# Side-chain changes in a minibinder against a KTSC domain-containing protein

The target was a KTSC domain-containing protein, possibly just one domain of it: MEPRWTHLTSSLLEAVAYDPAERRLRIRFRSGAIYDYDGVPPVVYDELLAAPSKGGYFSEYIRPEYSYRRVRGAEEGMPTTAR

The starting design was a 74-residue minibinder: SVLEGFDRLAREVRGDPKAVRGARIVRRYVKTNPSLAAAFARLLESADDPRSYKRIGRIAAQWARVLEAQRRAQ

Predicted starting complex, target first:
Amino acid sequence: MEPRWTHLTSSLLEAVAYDPAERRLRIRFRSGAIYDYDGVPPVVYDELLAAPSKGGYFSEYIRPEYSYRRVRGAEEGMPTTAR
Amino acid sequence: SVLEGFDRLAREVRGDPKAVRGARIVRRYVKTNPSLAAAFARLLESADDPRSYKRIGRIAAQWARVLEAQRRAQ
Repeated sequence: MEPRWTHLTSSLLEAVAYDPAERRLRIRFRSGAIYDYDGVPPVVYDELLAAPSKGGYFSEYIRPEYSYRRVRGAEEGMPTTAR
Repeated sequence: SVLEGFDRLAREVRGDPKAVRGARIVRRYVKTNPSLAAAFARLLESADDPRSYKRIGRIAAQWARVLEAQRRAQ
């Protein structure tokens, strides 16, 4: 089943889907790669959506804090450049 | 109101001058920017601890830089 995507204006992040009950943040990157992030509180998701640079917020507050796994997509790894 | 939320934010982050300034600057812009107002209203309504206020203050400081840069470019 396809998640409900919220599309972003970001050079790094294409779209996100968040499940508050599971605290799971799914991110589609512009590269085509999709990753799930575990244990993401709803307030962190809201802050991501509100940040002026969503790639910057992700790189500073999400990537280093939460464990993650690739869901599906291209063989490309998670992009490292935030925008 | 979102304006009262920004006043509370400034008090909660009073130890961080950049965050205080950011809160005050963004507060001014939300009067004519409904999307920005809605985003911050959501954050400020759910904020309930010092860590939340610290993060929101940093977001406000970042927005202040963006908004001020856009104003100077006009």

The site comprised helical stretches of the target and the loop between them. It offered acidic side chains (Asp46, Glu47, Glu60, Glu65), small nonpolar ones (Val43, Ala50, Ala51, Pro52) and the rings of Tyr57 and Tyr61. The binder faced it with helices 3 and 4.

Every structure and outcome here reflects how a prediction model saw the interface, and none was measured in a lab. Each variant was built on and compared with the best design so far, called the reference.

## Trial 1: R42N

Binder Arg42, in helix 3, lay against the target's Asp46 and formed a salt bridge with it. Asparagine here was predicted to weaken binding. The variant could not be placed reliably, perhaps because a short, neutral amide offers neither the reach nor the charge to pair with the aspartate.

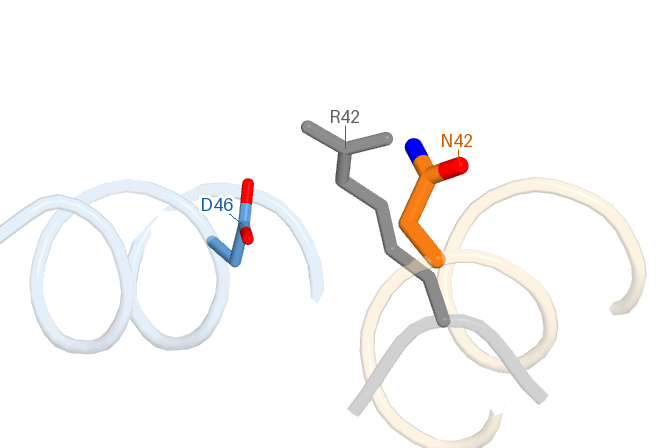
R42N beside target Asp46, with the old side chain in gray, the new one in orange and the target in blue. Each close-up shows one of several predicted models, with close polar atoms joined by dashes; the description keeps to bonds found in a majority of the models.

## Trial 2: L43N

The next binder residue, Leu43, rested on the target's Asp46, Glu47 and Ala50. With asparagine, the modelled interface deteriorated, and the binder's position became uncertain. Leucine probably covered the carbon-rich parts of this patch, where a polar amide would be costly to bury.

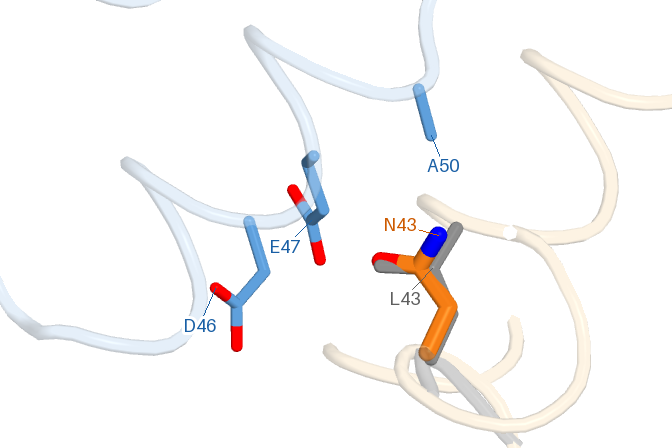
L43N, laid onto the earlier design's pose, with target Asp46, Glu47 and Ala50.

## Trial 3: S46N

Ser46, in binder helix 3, only grazed the target's Val43. The asparagine variant outperformed the starting design in silico and became the reference. Asn46 lightly touched target Val43 and Asp46. Elsewhere, binder Arg51 gained a salt bridge to target Glu65, and binder Ile59 met target Ala51. Since the asparagine's own contacts were marginal, the benefit may have come from a small shift in how the binder sat.

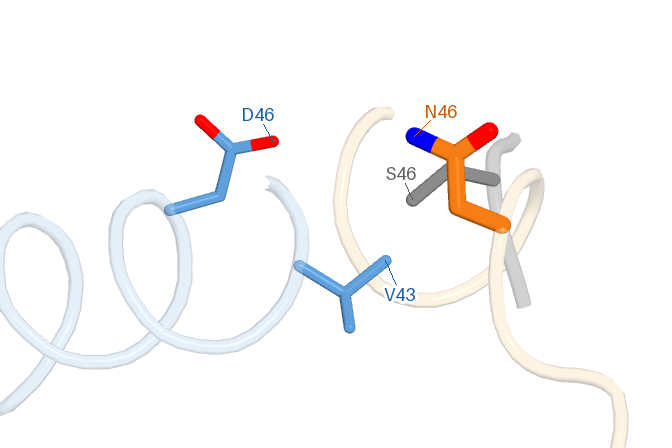
S46N with target Val43 and Asp46.

## Trial 4: V66A

Binder Val66, in helix 4, made glancing contact with Pro52 in the target's loop. Trimming it to alanine was predicted to weaken binding greatly, and no dependable pose emerged. So light a contact hardly explains the size of the loss, though valine may have sheltered the edge of the interface.

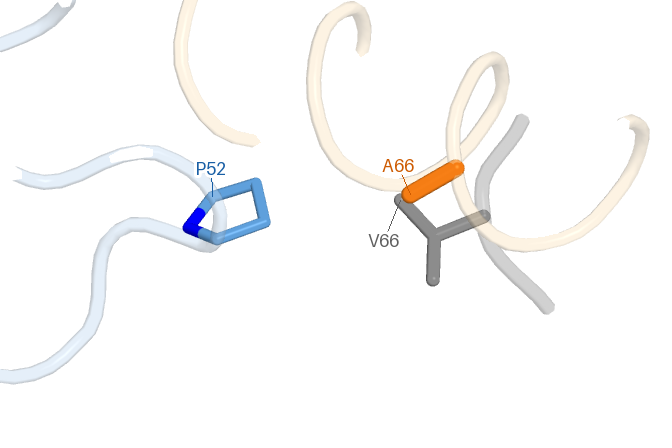
V66A with target Pro52.

## Trial 5: R51M

Arg51, in binder helix 4, paired with the target's Glu65. The methionine variant underperformed in silico. Met51 made no lasting target contact, and packing was lost between binder Arg42 and target Asp46, and between binder Ile59 and target Ala51. Methionine is long and flexible but neutral, which suggests that the charge was useful.

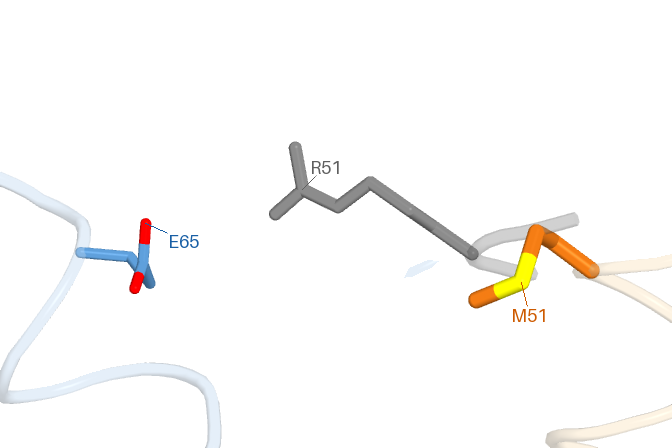
R51M with target Glu65.

## Trial 6: I56L

Binder Ile56, in helix 4, leaned on the target's Glu47. The modelled interface deteriorated with leucine, leaving the pose in doubt. These side chains are isomers that branch at different carbons, so shape probably mattered here beyond simple hydrophobicity.

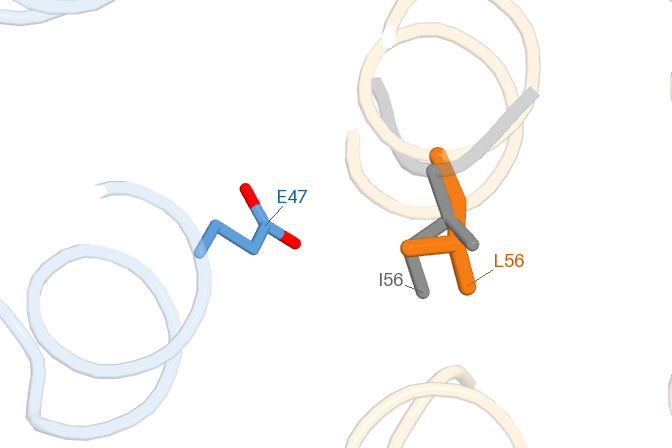
I56L with target Glu47.

## Trial 7: S52K

Ser52, in binder helix 4, brushed the target's Glu47. Lysine was predicted to weaken binding sharply, and the complex had no trustworthy arrangement. A positive charge near a glutamate looks attractive, but the long side chain may have crowded a spot where binder Arg55 already engaged that glutamate.

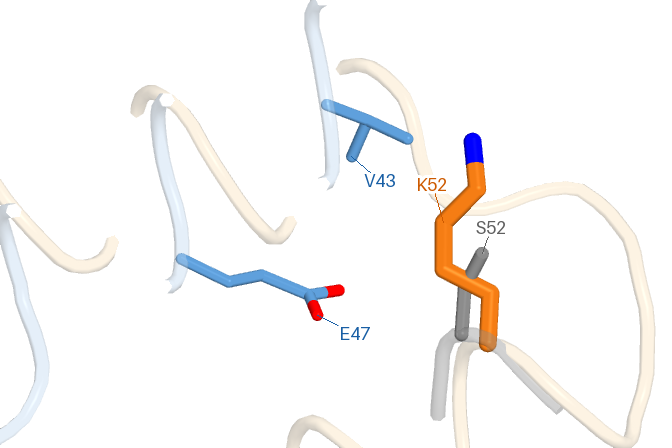
S52K with target Val43 and Glu47.

## Trial 8: W63Y

Binder Trp63, in helix 4, lay against the target's Pro52 and hydrogen-bonded to the backbone of target Ala50. The tyrosine variant underperformed by a wide margin in silico and could not be positioned with confidence. Tyrosine is aromatic and can donate a hydrogen bond, but its smaller ring and differently placed donor probably could not satisfy both contacts at once.

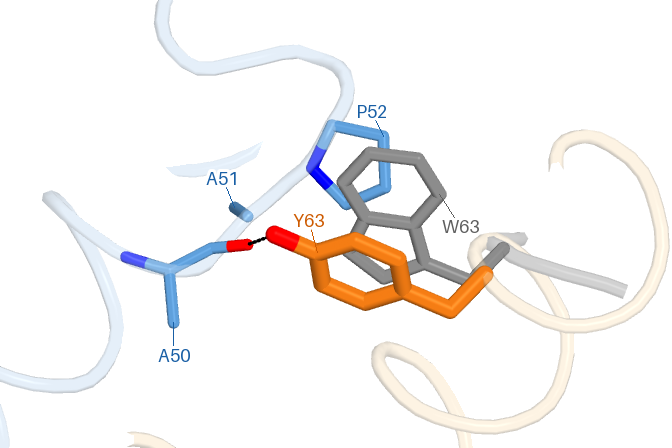
W63Y with target Ala50, Ala51 and Pro52.

## Trial 9: A41S

Ala41, in binder helix 3, had no consistent contact with the target. Serine left predicted binding about the same and was not carried forward. Ser41 also stayed clear of the target, which likely explains the tolerance. The salt bridge from binder Arg51 to target Glu65 disappeared without evident cost, a caution against reading too much into any single modelled contact.

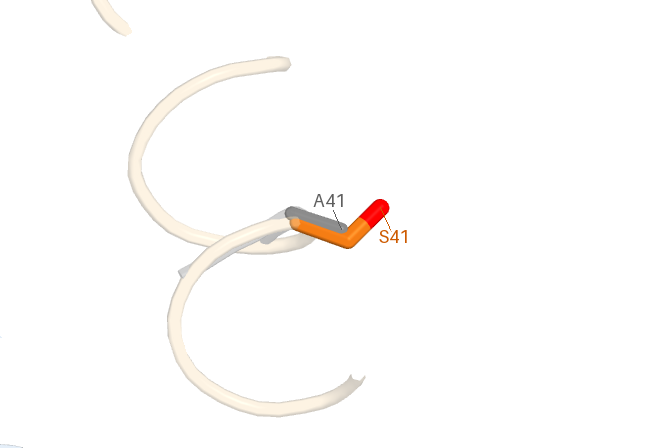
A41S, with no target residue close enough to be drawn.

## Trial 10: R55H

Binder Arg55, in helix 4, pressed against the target's Glu47 and Tyr61 and formed a salt bridge with the glutamate. With histidine, the modelled interface deteriorated severely, and no reliable pose remained. Being shorter and mostly uncharged at neutral pH, histidine was presumably a poor partner for that carboxylate.

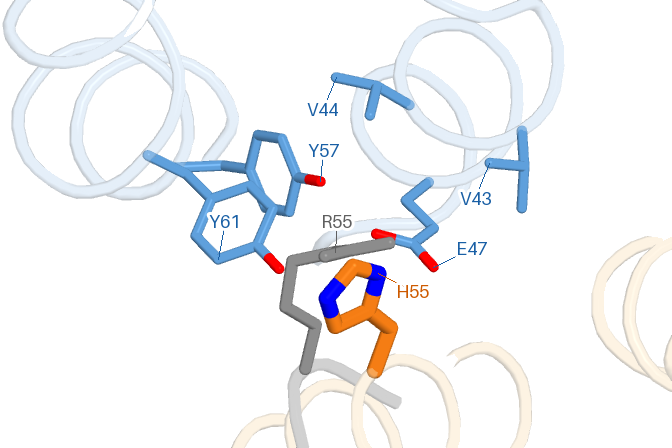
R55H with target Val43, Val44, Glu47, Tyr57 and Tyr61.

## Trial 11: W63M

This change put methionine in place of binder Trp63, whose ring met target Pro52 and bonded to the backbone of target Ala50. Binding was predicted to weaken greatly, with the binder's placement unresolved. A methionine side chain has neither a flat face nor a hydrogen-bond donor. Together with the tyrosine result, this pointed to a need for the particular geometry of tryptophan's indole ring.

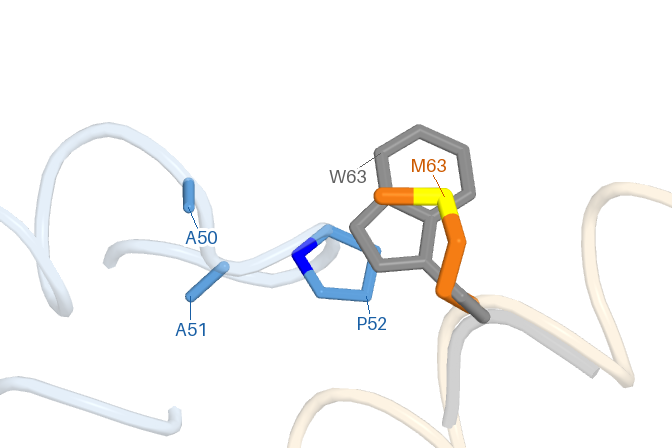
W63M with target Ala50, Ala51 and Pro52.

## Trial 12: R55F

Phenylalanine replaced binder Arg55, the neighbour of target Glu47 and Tyr61. In silico, the variant underperformed the reference by far, and its pose was uncertain. A ring could in principle stack with the tyrosine, but it probably left the glutamate partly buried without a compensating charge.

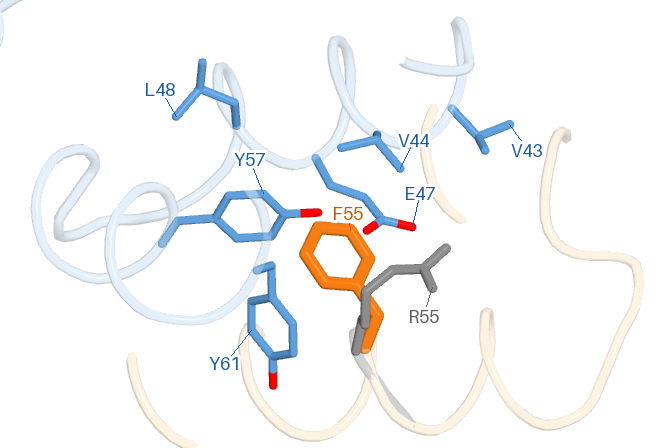
R55F, laid onto the earlier design's pose, with target residues including Glu47, Tyr57 and Tyr61.

## Trial 13: R55L

Binder Arg55, with its salt bridge to target Glu47 and its contact with target Tyr61, was changed to leucine. The modelled interface deteriorated markedly, and its contacts could not be read with confidence. Leucine can mimic arginine's hydrocarbon stem but not its charged tip, so nonpolar packing alone seemed insufficient.

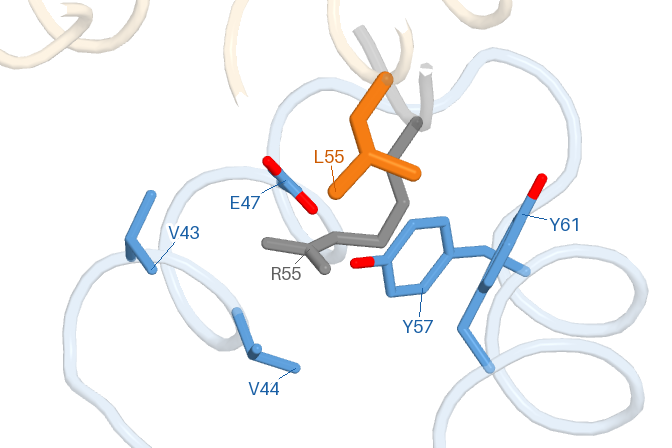
R55L with target Val43, Val44, Glu47, Tyr57 and Tyr61.

## Trial 14: R51W

Tryptophan took the place of binder Arg51, the salt-bridge partner of target Glu65. This change was predicted to weaken binding. Trp51 found no stable hold on the target. Binder Arg58 gained a hydrogen bond to target Tyr61, while binder Ile59 lost its packing against target Ala51. As with methionine, nonpolar surface apparently could not stand in for the charge.

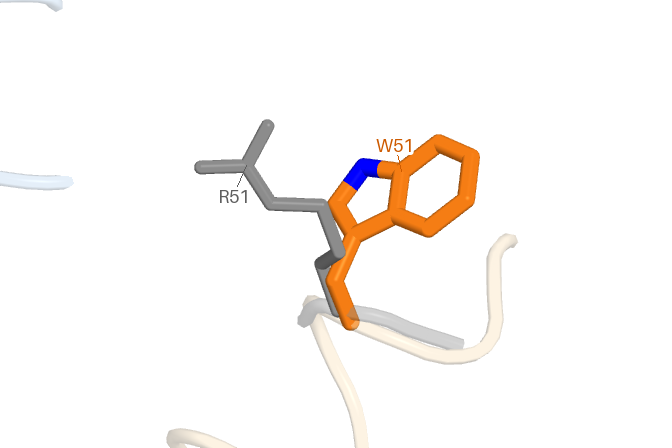
R51W, with the old binder laid onto the new pose and no target residue close enough to be drawn.

## Trial 15: A39I

Ala39, in binder helix 3, just reached the target's Ala50. With isoleucine the modelled interface improved, and the reference now carried S46N+A39I. Ile39 made fuller contact with the target alanine. The larger side chain probably filled a gap over that methyl group and buried more nonpolar surface.

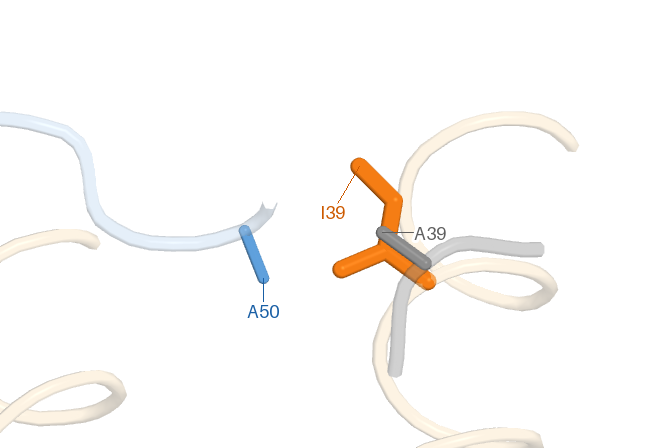
A39I with target Ala50.

## Trial 16: R51L

Binder Arg51, still paired with target Glu65 in the new reference, was changed to leucine. The variant underperformed heavily in silico. Leu51 had no persistent contact with the target, like methionine and tryptophan before it, consistent with a position that suits a charged side chain. The contacts do not explain why this loss was larger.

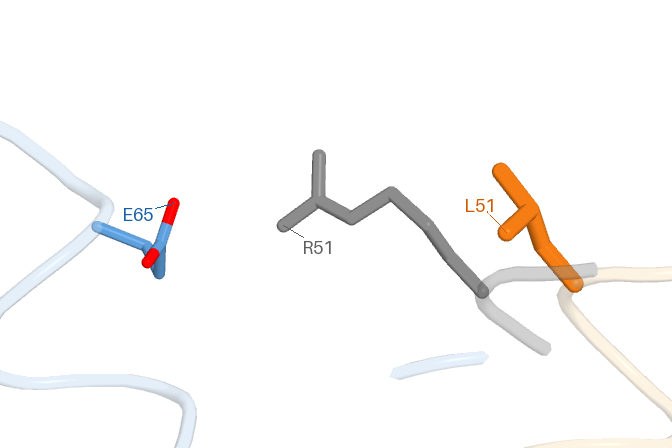
R51L with target Glu65.

## Trial 17: R55Y

Tyrosine was substituted for binder Arg55, which lay against target Glu47 and Tyr61. It was predicted to weaken binding substantially and gave no credible pose. A hydroxyl can hydrogen-bond to a glutamate but cannot balance its charge. All the replacements tried here suggested a need for arginine's combination of length and positive charge.

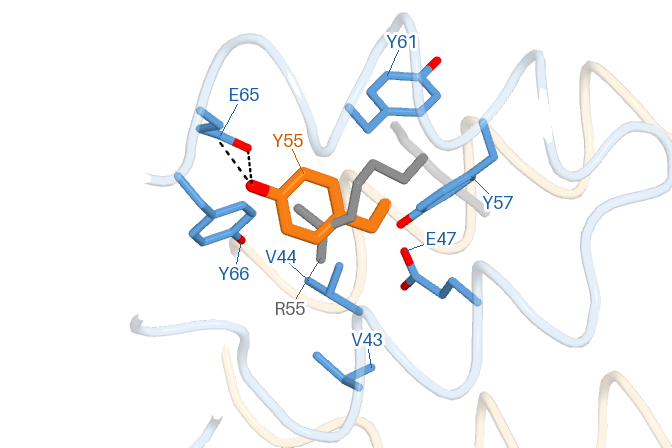
R55Y with target residues including Glu47, Tyr57, Tyr61 and Glu65.

## Trial 18: R58F

Binder Arg58, in helix 4, rested on the target's Glu60 and Tyr61 and formed a salt bridge with the glutamate. Phenylalanine was predicted to strengthen binding greatly, making S46N+A39I+R58F the reference.

Phe58 nestled against target Gly56, Tyr57, Glu60 and Tyr61. Binder Arg55 gained contact with target Tyr57, and binder Gln62 met target Ser53 and hydrogen-bonded to its backbone. In binder helix 3, Ile39 lost its packing against target Ala50, as did Arg42 and Leu43 against target Asp46.

Glycine has no side chain, so it probably left room for a flat ring to settle beside the tyrosines and draw helix 4 closer. That fit appeared to be worth more than the salt bridge it replaced.

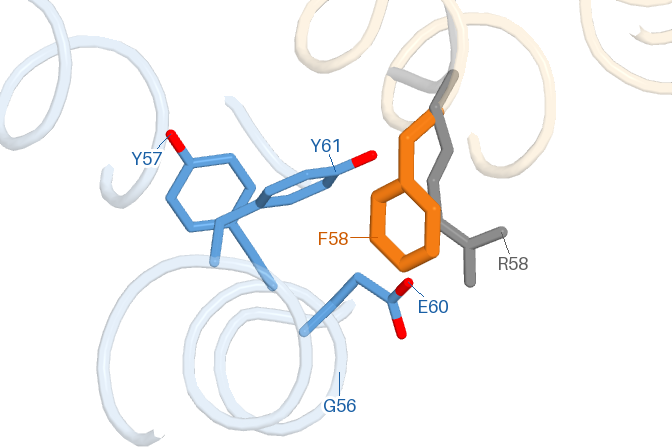
R58F with target Gly56, Tyr57, Glu60 and Tyr61.

## Trial 19: Q62H

Gln62, in binder helix 4, lay along the target's Pro52 and Ser53 and hydrogen-bonded to the serine's backbone. The modelled interface deteriorated with histidine. His62 still touched both loop residues, but the hydrogen bond was gone, and binder Val66 no longer sat snugly on target Pro52. Binder Ile39 and Leu43 regained their packing against target Ala50 and Asp46, respectively. The rigid ring probably could not reach the backbone at the angle that glutamine did.

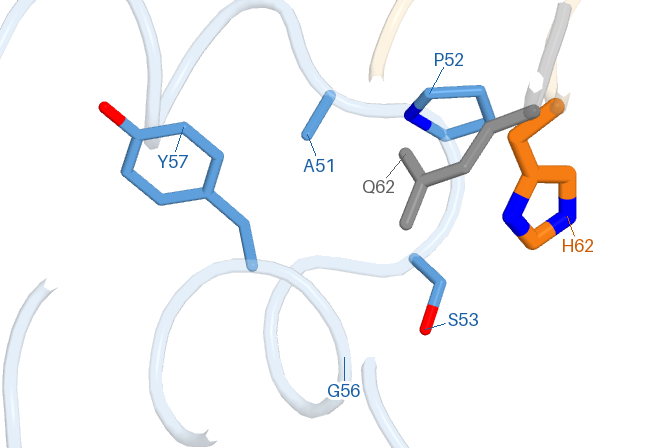
Q62H with target Ala51, Pro52, Ser53, Gly56 and Tyr57.

## The resulting design

The best design overall carried A39I+S46N+R58F and far outperformed the start in silico, with a confidently predicted interface: SVLEGFDRLAREVRGDPKAVRGARIVRRYVKTNPSLAAIFARLLENADDPRSYKRIGFIAAQWARVLEAQRRAQ

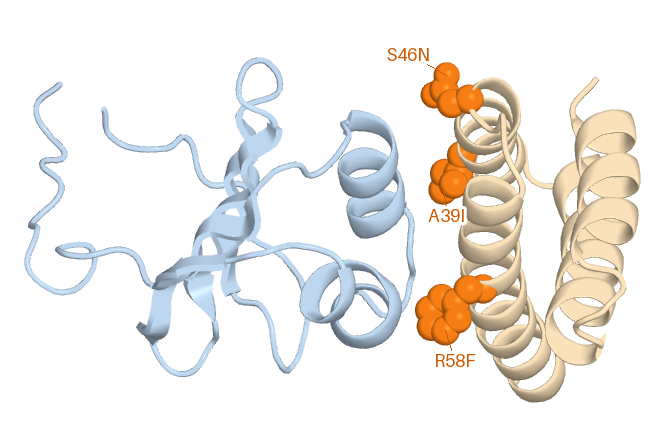
The whole final complex, with the target in pale blue, the binder in pale orange and the side chains that differ from the start as orange spheres.

## What this target wants from a binder

The predictions favored an interface carried mainly by binder helix 4. They preferred arginine at position 55 to pair with target Glu47, and phenylalanine at 58 to lie over target Gly56 beside Tyr57 and Tyr61. Around the target's loop, they favored side chains that both pack and bond to backbone: binder Trp63 at Ala50 and Pro52, and binder Gln62 at Pro52 and Ser53. Binder Ile56 and Val66 were preferred over their close relatives, and arginine at 51, near target Glu65, over every nonpolar replacement tried. Binder Ile59 also sat in the interface but was never varied.

On binder helix 3, the predictions favored a positive Arg42 opposite target Asp46, a nonpolar Leu43 over target Glu47 and Ala50, and Asn46 beside target Val43. Binder Ile39 helped when introduced, although its packing did not persist in the final model.

The largest predicted penalties came from replacing binder Arg55 or Trp63, shrinking Val66, or placing lysine at 52 or leucine at 51. Despite the site's acidity, the predictions did not reward positive charge everywhere. They favored it at binder positions 42, 51 and 55, with closely fitting uncharged side chains in between.